Client: What surface of the target does this antibody Fv cover?

Consultant: A mostly helical face of the flagellar protein FlgN, where hydrophobic patches lie among charged side chains, along with a loop near the C-terminus. Every structure and binding effect we discuss is computed rather than measured.

Client: Here is the target: MLIEILKEMQNKYQCIVEIERMTQEIGESLSRNDRTSVQLLLGMRQEVMDKADIHERNMNCLISALPPVEAAQVRDWSKGNDDYKPASPVAERLVERGRNFQFVRKRVIEMDRHISTRLAGKDSYYNR

And the starting Fv: VH: EVQLVQSGAEVKKPGESLKISCKGSGYTFFVSRIGWVRQMPGKGLEWMGYIDPIISKARYSEKFKVQVTISADKSISTAYLQWSSLKASDTAMYYCARSGYIILNHGGFHVWGQGTLVTVSS VL: DIVMTQTPLSLSVTPGQPASISCRSSQSLQTILVGNLLHWYLQKPGQSPQLLIYEDSKRYSGVPDRFSGSGSGTDFTLKISRVEAEDVGVYYCMQTRQHSQTFGQGTKVEIK

Predicted complex (target, then binder):
């Protein structure tokens, strides 16, 4: 059970790393005024985001099948919260991957904010 | 100031065509999705579809995809909703609305037009 | 399509009292990047809808702090800590998790 949860987390992590790469490519293509590449990359990035959301759903389904106390602990670990100490090497890996995922996620949001600001200025989603 | 100004009220007969407009101002038009929302008299809000001008793509609700066409003319910052053949059941208020950004998943509609009342009666 | 179900459909509130509106989705609205793509609108009588809460819990600019949103993947709540006369209207939840977006049925809030 915990090994299957870690597999979904690892797949989700691979997705966010690819989303980061594509987001950087979108920014570069905008700097070149290459609208054709921006359009293609936006579509491709959306496909990877949809894939990542499937892994998130799968992981949440697996966690929800656990007893309530254990499910709560695993949710915390998957978000990188180790206030309750992980009891196994697999659980420690889940915490580590959860932290790494959040770090990359934060970078992606920051890059997207800069791109949005260049495109939309005051009307950017992030200026709200 | 960001604004969406819609074309005026319409009174039409069944079978007639119609194209209503939604003009944006106060921002770069092509970076926002423009959605269309129907509200039948006394009823709730129904999402009809949106136009994504940065990738030149419209998306439709299944309910509306064969009934209407959503388009935009970026040169005049205007989105359109059109019918080739109106029905009496198309009598409703039609709103356009926009989200401010499309790079990541889009957020809620933060700017709404004033609405266009369409009345279709024989 | 994701079905959005609001409860109650109608709510009559004494001024100054709290109100709570529930919205449930048929699928998770959670995304990996921005959290829950669930938004709340108020349509006052005779007006266009206006955004209150975006992404589950974020108040839109100019919205009073008596409005708050919370939720998890499929279950969401809008709370008004003290209802005022200007809060009368119909409240809608909306999901933007999919390209095919959907509204809840609406909740009519009245002052009694």
């Amino acid at each position: 059970m915990l090994i299957e949860i870690l597999k979904e987390m690892q797949n989700k992590y691979q997705c966010i790393v690819e989303i980061e790469r594509m987001t950087q490519e979108i920014g570069e293509s905008l700097s070149r005024n290459d609208r054709t590449s921006v359009q293609l990359l936006l579509g491709m990035r959306q496909e990877v985001m949809d894939k990542a959301d499937i892994h998130e759903r799968n992981m949440n389904c697996l966690i929800s099948a656990l007893p309530p106390v254990e499910a709560a602990q695993v949710r915390d670990w998957s978000k990188g919260n180790d206030d309750y100490k992980p009891a196994s090497p697999v659980a420690e890996r889940l915490v580590e991957r959860g932290r790494n995922f959040q770090f990359v996620r934060k970078r992606v949001i920051e890059m997207d904010r800069h791109i949005s600001t260049r495109l939309a200025g005051k009307d950017s989603y992030y200026n709200r | 100031e960001v604004q969406l100004v819609q074309s005026g009220a319409e009174v039409k007969k069944p079978g007639e065509s119609l194209k209503i407009s939604c003009k944006g101002s106060g921002y770069t038009f092509f970076v926002s999705r423009i959605g269309w929302v129907r509200q039948m008299p006394g009823k709730g809000l129904e999402w009809m579809g949106y136009i994504d001008p940065i990738i030149s793509k419209a998306r439709y609700s299944e309910k509306f995809k064969v009934q209407v066409t959503i388009s935009a003319d970026k040169s005049i910052s205007t989105a359109y909703l059109q019918w080739s053949s109106l029905k009496a059941s198309d009598t409703a208020m039609y709103y356009c609305a926009r989200s401010g950004y499309i790079i990541l998943n889009h957020g809620g509609f933060h700017v709404w037009g004033q609405g266009t009342l369409v009345t279709v009666s024989s | 399509d994701i079905v959005m179900t609001q409860t109650p459909l109608s709510l009559s509130v004494t001024p100054g009292q709290p109100a709570s509106i529930s919205c449930r989705s048929s699928q998770s609205l959670q995304t990996i990047l921005v959290g829950n793509l669930l938004h709340w609108y108020l349509q006052k009588p005779g007006q266009s809808p206006q955004l209150l809460i975006y992404e589950d819990s974020k108040r839109y600019s100019g919205v009073p702090d008596r409005f708050s949103g919370s939720g998890s993947g499929t279950d969401f709540t809008l709370k008004i800590s003290r209802v005022e006369a200007e809060d009368v209207g119909v409240y809608y939840c909306m999901q933007t998790r999919q390209h095919s977006q959907t509204f809840g049925q609406g909740t009519k809030v009245e002052i009694k």

Consultant: Numbering runs sequentially along each chain. Binder residues carry VH or VL; the others belong to FlgN.

Client: The first step is VL V34W in CDR-L1, where valine only grazes target R105. Does it improve predicted recognition?

Consultant: Yes, recognition improves, and this becomes the baseline. Tryptophan rests against M49, while VH I54 gains a backbone hydrogen bond to R35. The broad ring probably covers nonpolar surface that valine cannot reach.

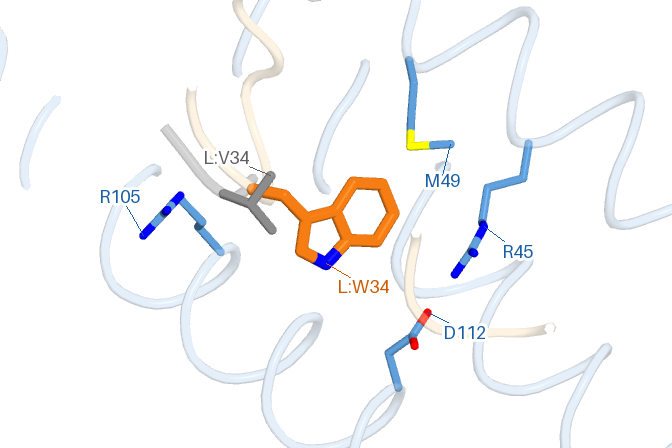
VL V34W, with the old side chain gray, the new one orange, and target R45, M49, R105 and D112 blue. In every panel, a dashed line is a polar contact in that particular model; the discussion ignores those that don't recur across predictions.

Client: VH I55 in CDR-H2 touches V38 and Q39, and VL T31 in CDR-L1 brushes D53. With VH I55V and VL T31I, how would the binder fare?

Consultant: Likely worse than the baseline, so both are dropped. Valine keeps Q39 but loses V38, and VH I54 leaves L30, although the new VL isoleucine reaches M49. Thinner CDR-H2 packing may be the cost, but neither mutation is isolated.

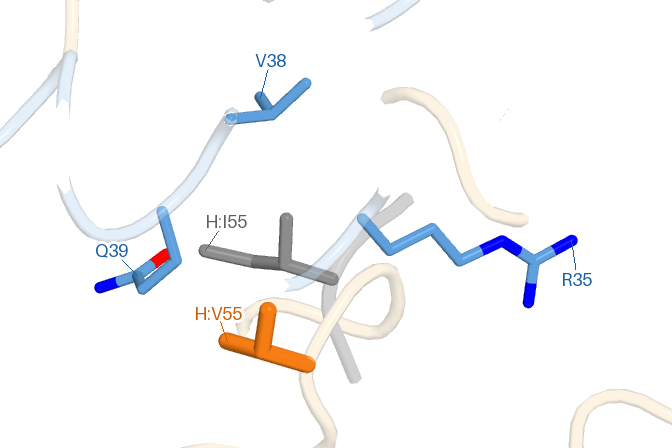
VH I55V beside target R35, V38 and Q39.

Client: VH T28 in CDR-H1 touches A120 and hydrogen-bonds to its backbone; VH R98 in CDR-H3 forms a salt bridge with D123. Do VH T28L and VH R98Y gain affinity?

Consultant: No, predicted affinity is about unchanged, and the baseline stays. Leucine still meets A120, while tyrosine finds no lasting contact. Both polar links vanish, suggesting that neither is essential.

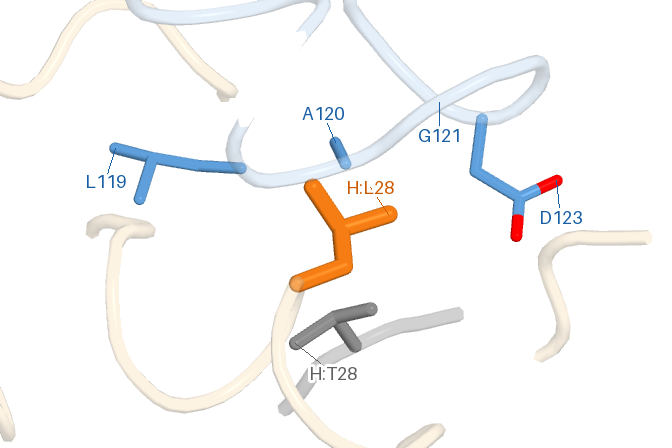
VH T28L beside target L119, A120, G121 and D123.

Client: In CDR-H3, VH Y101 lies against S116, A120 and Y126. VH I103 contacts I26, L30, D112 and I115, with a backbone hydrogen bond to R45. Would VH Y101L with VH I103T bind less well?

Consultant: No, it is predicted to bind about as well, and the pair is not kept. Leucine meets I115 and S116. Threonine retains I26 and the R45 bond and adds a hydrogen bond to D112, which may offset the lost packing.

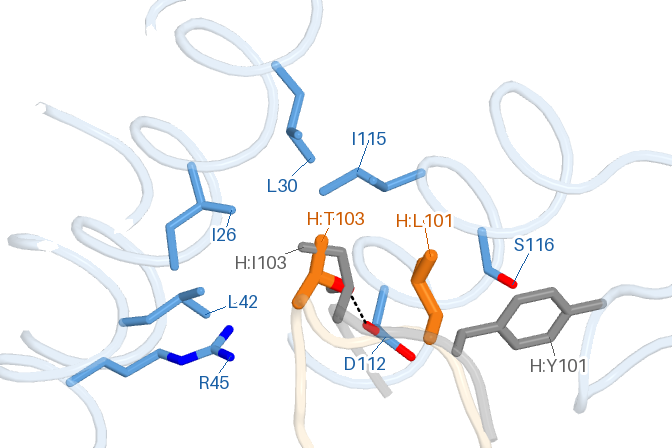
VH I103T and VH Y101L among target I26, R45, D112, I115 and S116.

Client: VL L33 in CDR-L1 nestles against I16, M49 and V108, with a backbone hydrogen bond to R105. Does VL L33I bind more tightly?

Consultant: No, about as tightly in the model, so leucine stays. Isoleucine keeps I16 and the R105 bond, exchanging M49 and V108 for I19 and I109. This hydrophobic patch seems to accept either aliphatic shape.

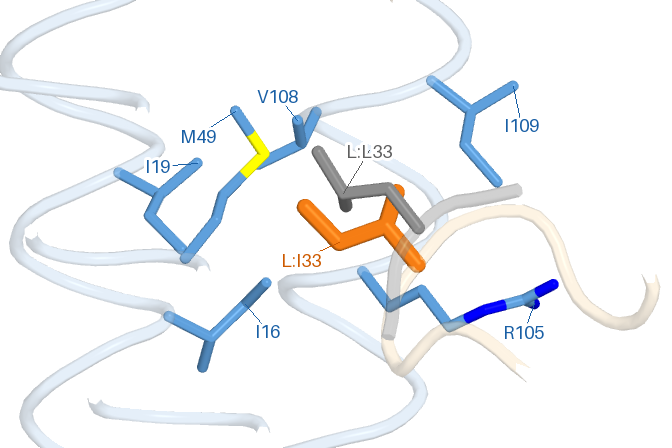
VL L33I among target I16, I19, M49, R105, V108 and I109.

Client: Its neighbour VL I32 touches A52, D53 and F101, with backbone hydrogen bonds to D53 and R105. Is VL I32Q favourable for binding?

Consultant: No, it is predicted to be strongly unfavourable and is discarded. The model cannot place this binder reliably, so its contacts are unknown. Perhaps a long polar side chain fits poorly beside A52 and F101, shedding water without finding hydrogen-bond partners.

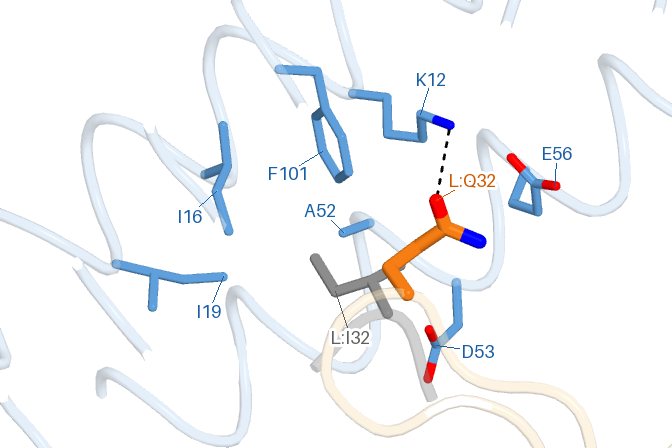
VL I32Q with target A52, D53, E56 and F101.

Client: Next, VH Y101L replaces the ring on S116, A120 and Y126, while VL R97F replaces a CDR-L3 arginine that bridges to D50 and D53 near the like-charged R57. Does predicted recognition improve?

Consultant: No, it worsens, and the baseline stands. Leucine holds no stable contact, and phenylalanine only skims D53 and R57. Losing the salt bridges plausibly outweighs any relief from repulsion, though the leucine may contribute.

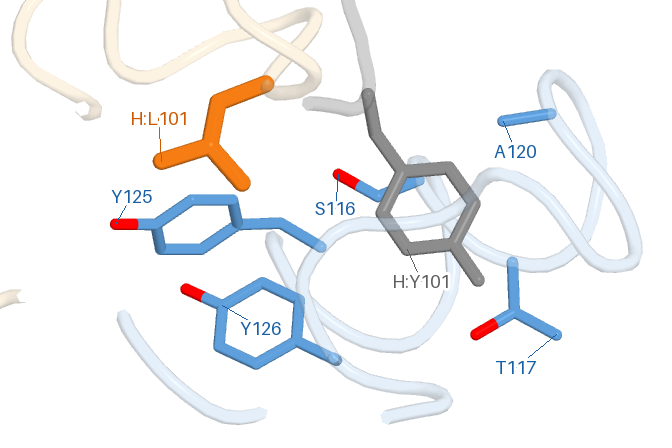
VH Y101L with target S116, A120, Y125 and Y126.

Client: Suppose that same tyrosine is enlarged by VH Y101W, while VL L33Y replaces the leucine on I16, M49 and V108. How would that fare?

Consultant: Likely far worse than the baseline, so neither is kept. Tryptophan reaches L42, D112, I115, S116 and L119, but the new tyrosine retains only the backbone bond to R105. The binder shifts, losing its backbone bonds to R35 and D53. One or both rings may be too bulky for the earlier fit.

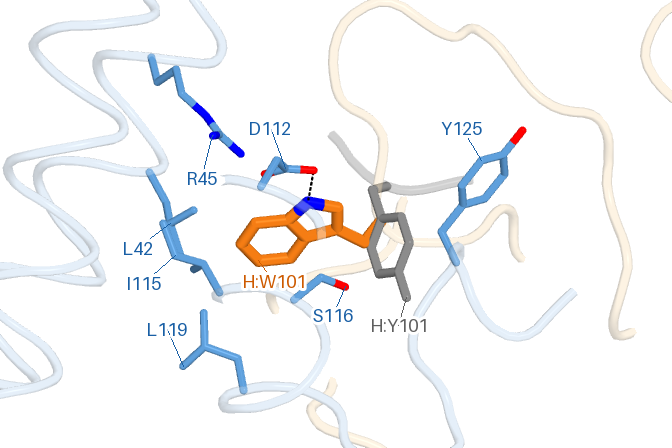
VH Y101W, with the old binder laid onto the new pose, near target L42, D112, I115, S116 and L119.

Client: VH I55S removes the isoleucine resting on V38 and Q39. Is it a gain-of-affinity mutation?

Consultant: No, computed affinity is essentially unchanged, and isoleucine stays. Serine scarcely reaches Q39, and VH I54 loses L30 and its bond to R35. That tolerance weakens the idea that lost CDR-H2 packing explains the VH I55V and VL T31I result.

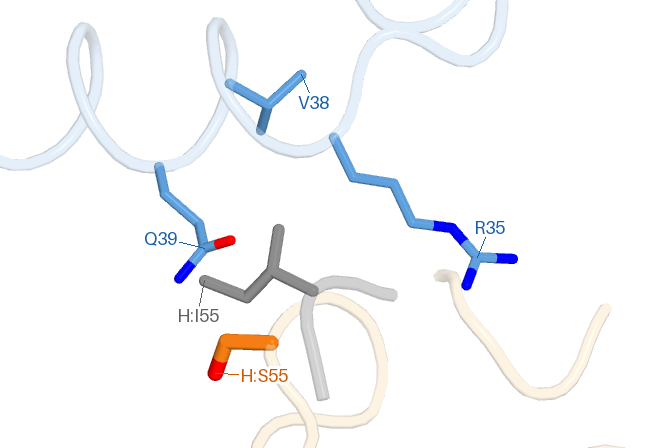
VH I55S beside target R35, V38 and Q39.

Client: VH I103Q replaces the isoleucine on I26, L30, D112 and I115. Would it bind less well than the baseline?

Consultant: No, about as well by prediction, and it is not adopted. Glutamine makes only glancing contact with those residues and S116. The R45 backbone bond and the VH R98 salt bridge disappear, so the contacts do not explain the tolerance.

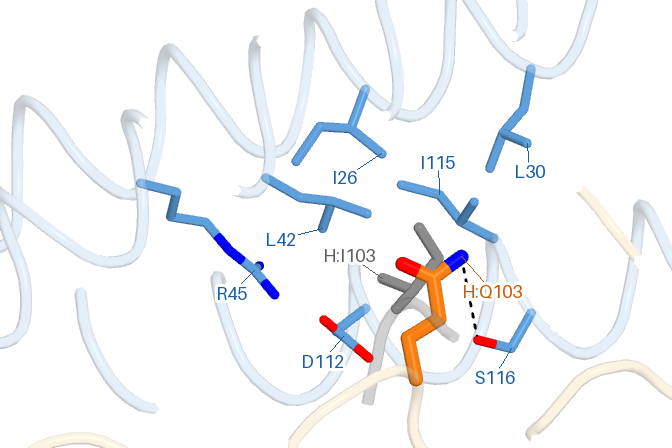
VH I103Q among target I26, L30, D112, I115 and S116.

Client: Now VH I103T replaces that isoleucine, and VL I32A trims the one on A52, D53 and F101. Does this variant bind more tightly?

Consultant: Yes, far more tightly in the prediction, and it becomes the baseline. The pose shifts. Threonine touches I26 and hydrogen-bonds to R45 and D112 through both backbone and side chain, while VH I102 settles against D112 and I115. Alanine meets A52, D53 and E56, keeping the backbone bond to D53.

Smaller side chains may let both loops seat better, with the hydroxyl suiting its charged neighbours. Neither mutation earns sole credit: VH I103T brings no gain when paired with VH Y101L, and VL I32A is not isolated.

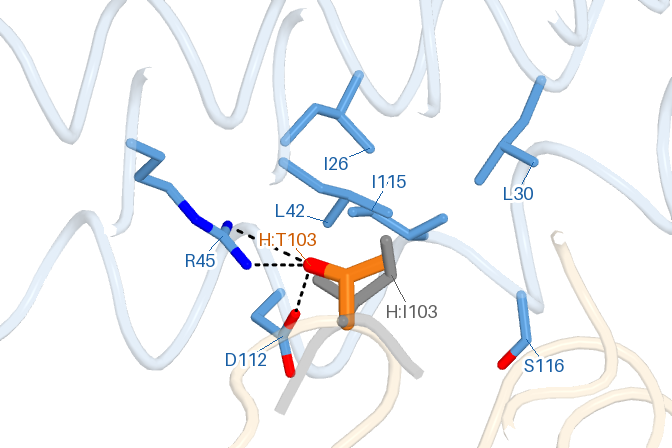
VH I103T among target I26, R45, D112 and I115.

Client: In this baseline, VH I54 in CDR-H2 lies against L30 and V38, while VH G108 in CDR-H3 has no persistent target contact. Is VH I54L with VH G108P favourable?

Consultant: No, it is predicted to be very unfavourable, and both are dropped. Leucine meets R35 and proline Y125, but the binder moves, and VH I102 loses its hold on D112 and I115. Proline may restrict the loop's backbone, or leucine may disturb the seating.

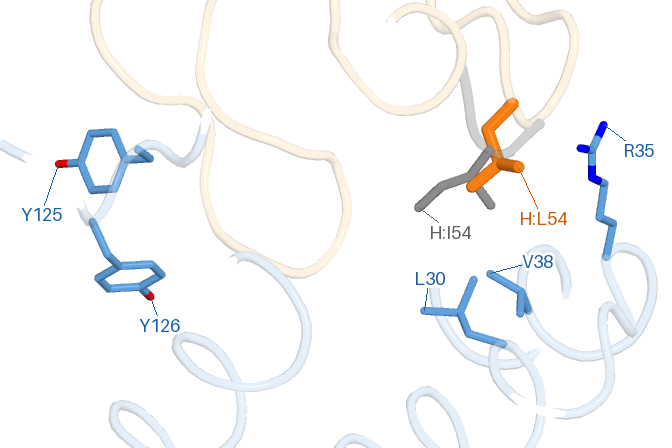
VH I54L with target L30, R35, V38, Y125 and Y126.

Client: VH Y101 now only brushes I109 and D112. Does VH Y101L alone improve predicted recognition?

Consultant: No, recognition worsens, so tyrosine stays. Leucine touches S116, the pose changes, and VH I102 again leaves D112 and I115. Despite its slight contact, tyrosine may help support this arrangement of CDR-H3.

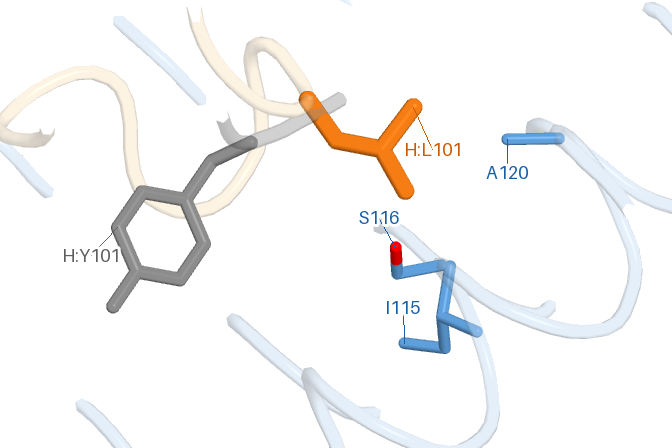
VH Y101L, with the old binder laid onto the new pose, near target I115, S116 and A120.

Client: With only VH I54L, replacing the isoleucine on L30 and V38, how would the binder fare?

Consultant: Likely worse than the baseline, which stands. Leucine merely grazes Q39 and L42 in a shifted pose, and the same VH I102 contacts go. Isoleucine's branching seems to suit L30 and V38 better. The larger loss alongside VH G108P suggests that proline adds harm of its own.

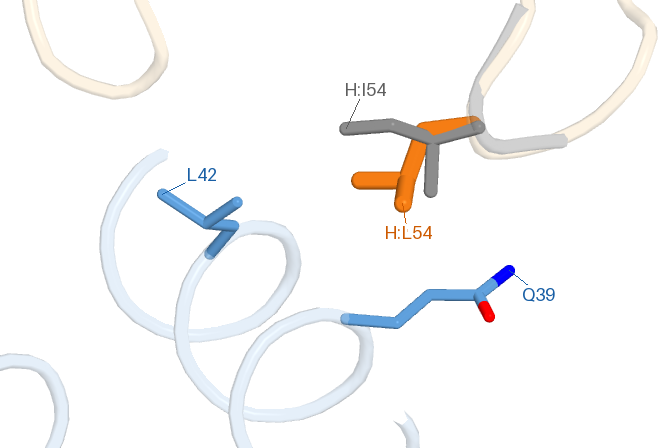
VH I54L, with the old binder laid onto the new pose, near target Q39 and L42.

Client: Which design is best overall?

Consultant: The one carrying VL V34W, VL I32A and VH I103T. It is predicted to bind far better than the start, with a confidently modelled interface.

Its sequence is: VH: EVQLVQSGAEVKKPGESLKISCKGSGYTFFVSRIGWVRQMPGKGLEWMGYIDPIISKARYSEKFKVQVTISADKSISTAYLQWSSLKASDTAMYYCARSGYITLNHGGFHVWGQGTLVTVSS VL: DIVMTQTPLSLSVTPGQPASISCRSSQSLQTALWGNLLHWYLQKPGQSPQLLIYEDSKRYSGVPDRFSGSGSGTDFTLKISRVEAEDVGVYYCMQTRQHSQTFGQGTKVEIK

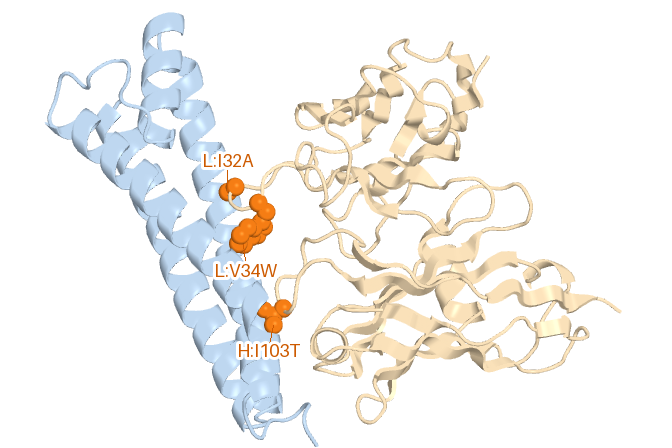
The final complex, with the target pale blue, the binder pale orange, and side chains that differ from the start as orange spheres.

Client: What does FlgN want from a binder?

Consultant: The predictions favour a grip through CDR-L1 and CDR-H3. In CDR-L1, that means tryptophan at VL 34 against M49, R105 and I109, leucine or isoleucine at VL 33 near I16, and a small alanine at VL 32 beside A52. That alanine is favoured together with threonine at VH 103, which links R45 and D112, flanked by hydrophobic VH I102 and VH L104.

They also favour keeping VH I54 on L30 and V38, tyrosine at VH 101, and probably the positive VL R97 opposite D53. They disfavour glutamine at VL 32, leucine at VH 54 or VH 101 in the final pose, large rings introduced together at VL 33 and VH 101, and probably proline at VH 108. Above all, they favour preserving the hold of CDR-H3 on D112 and I115 over collecting new contacts elsewhere.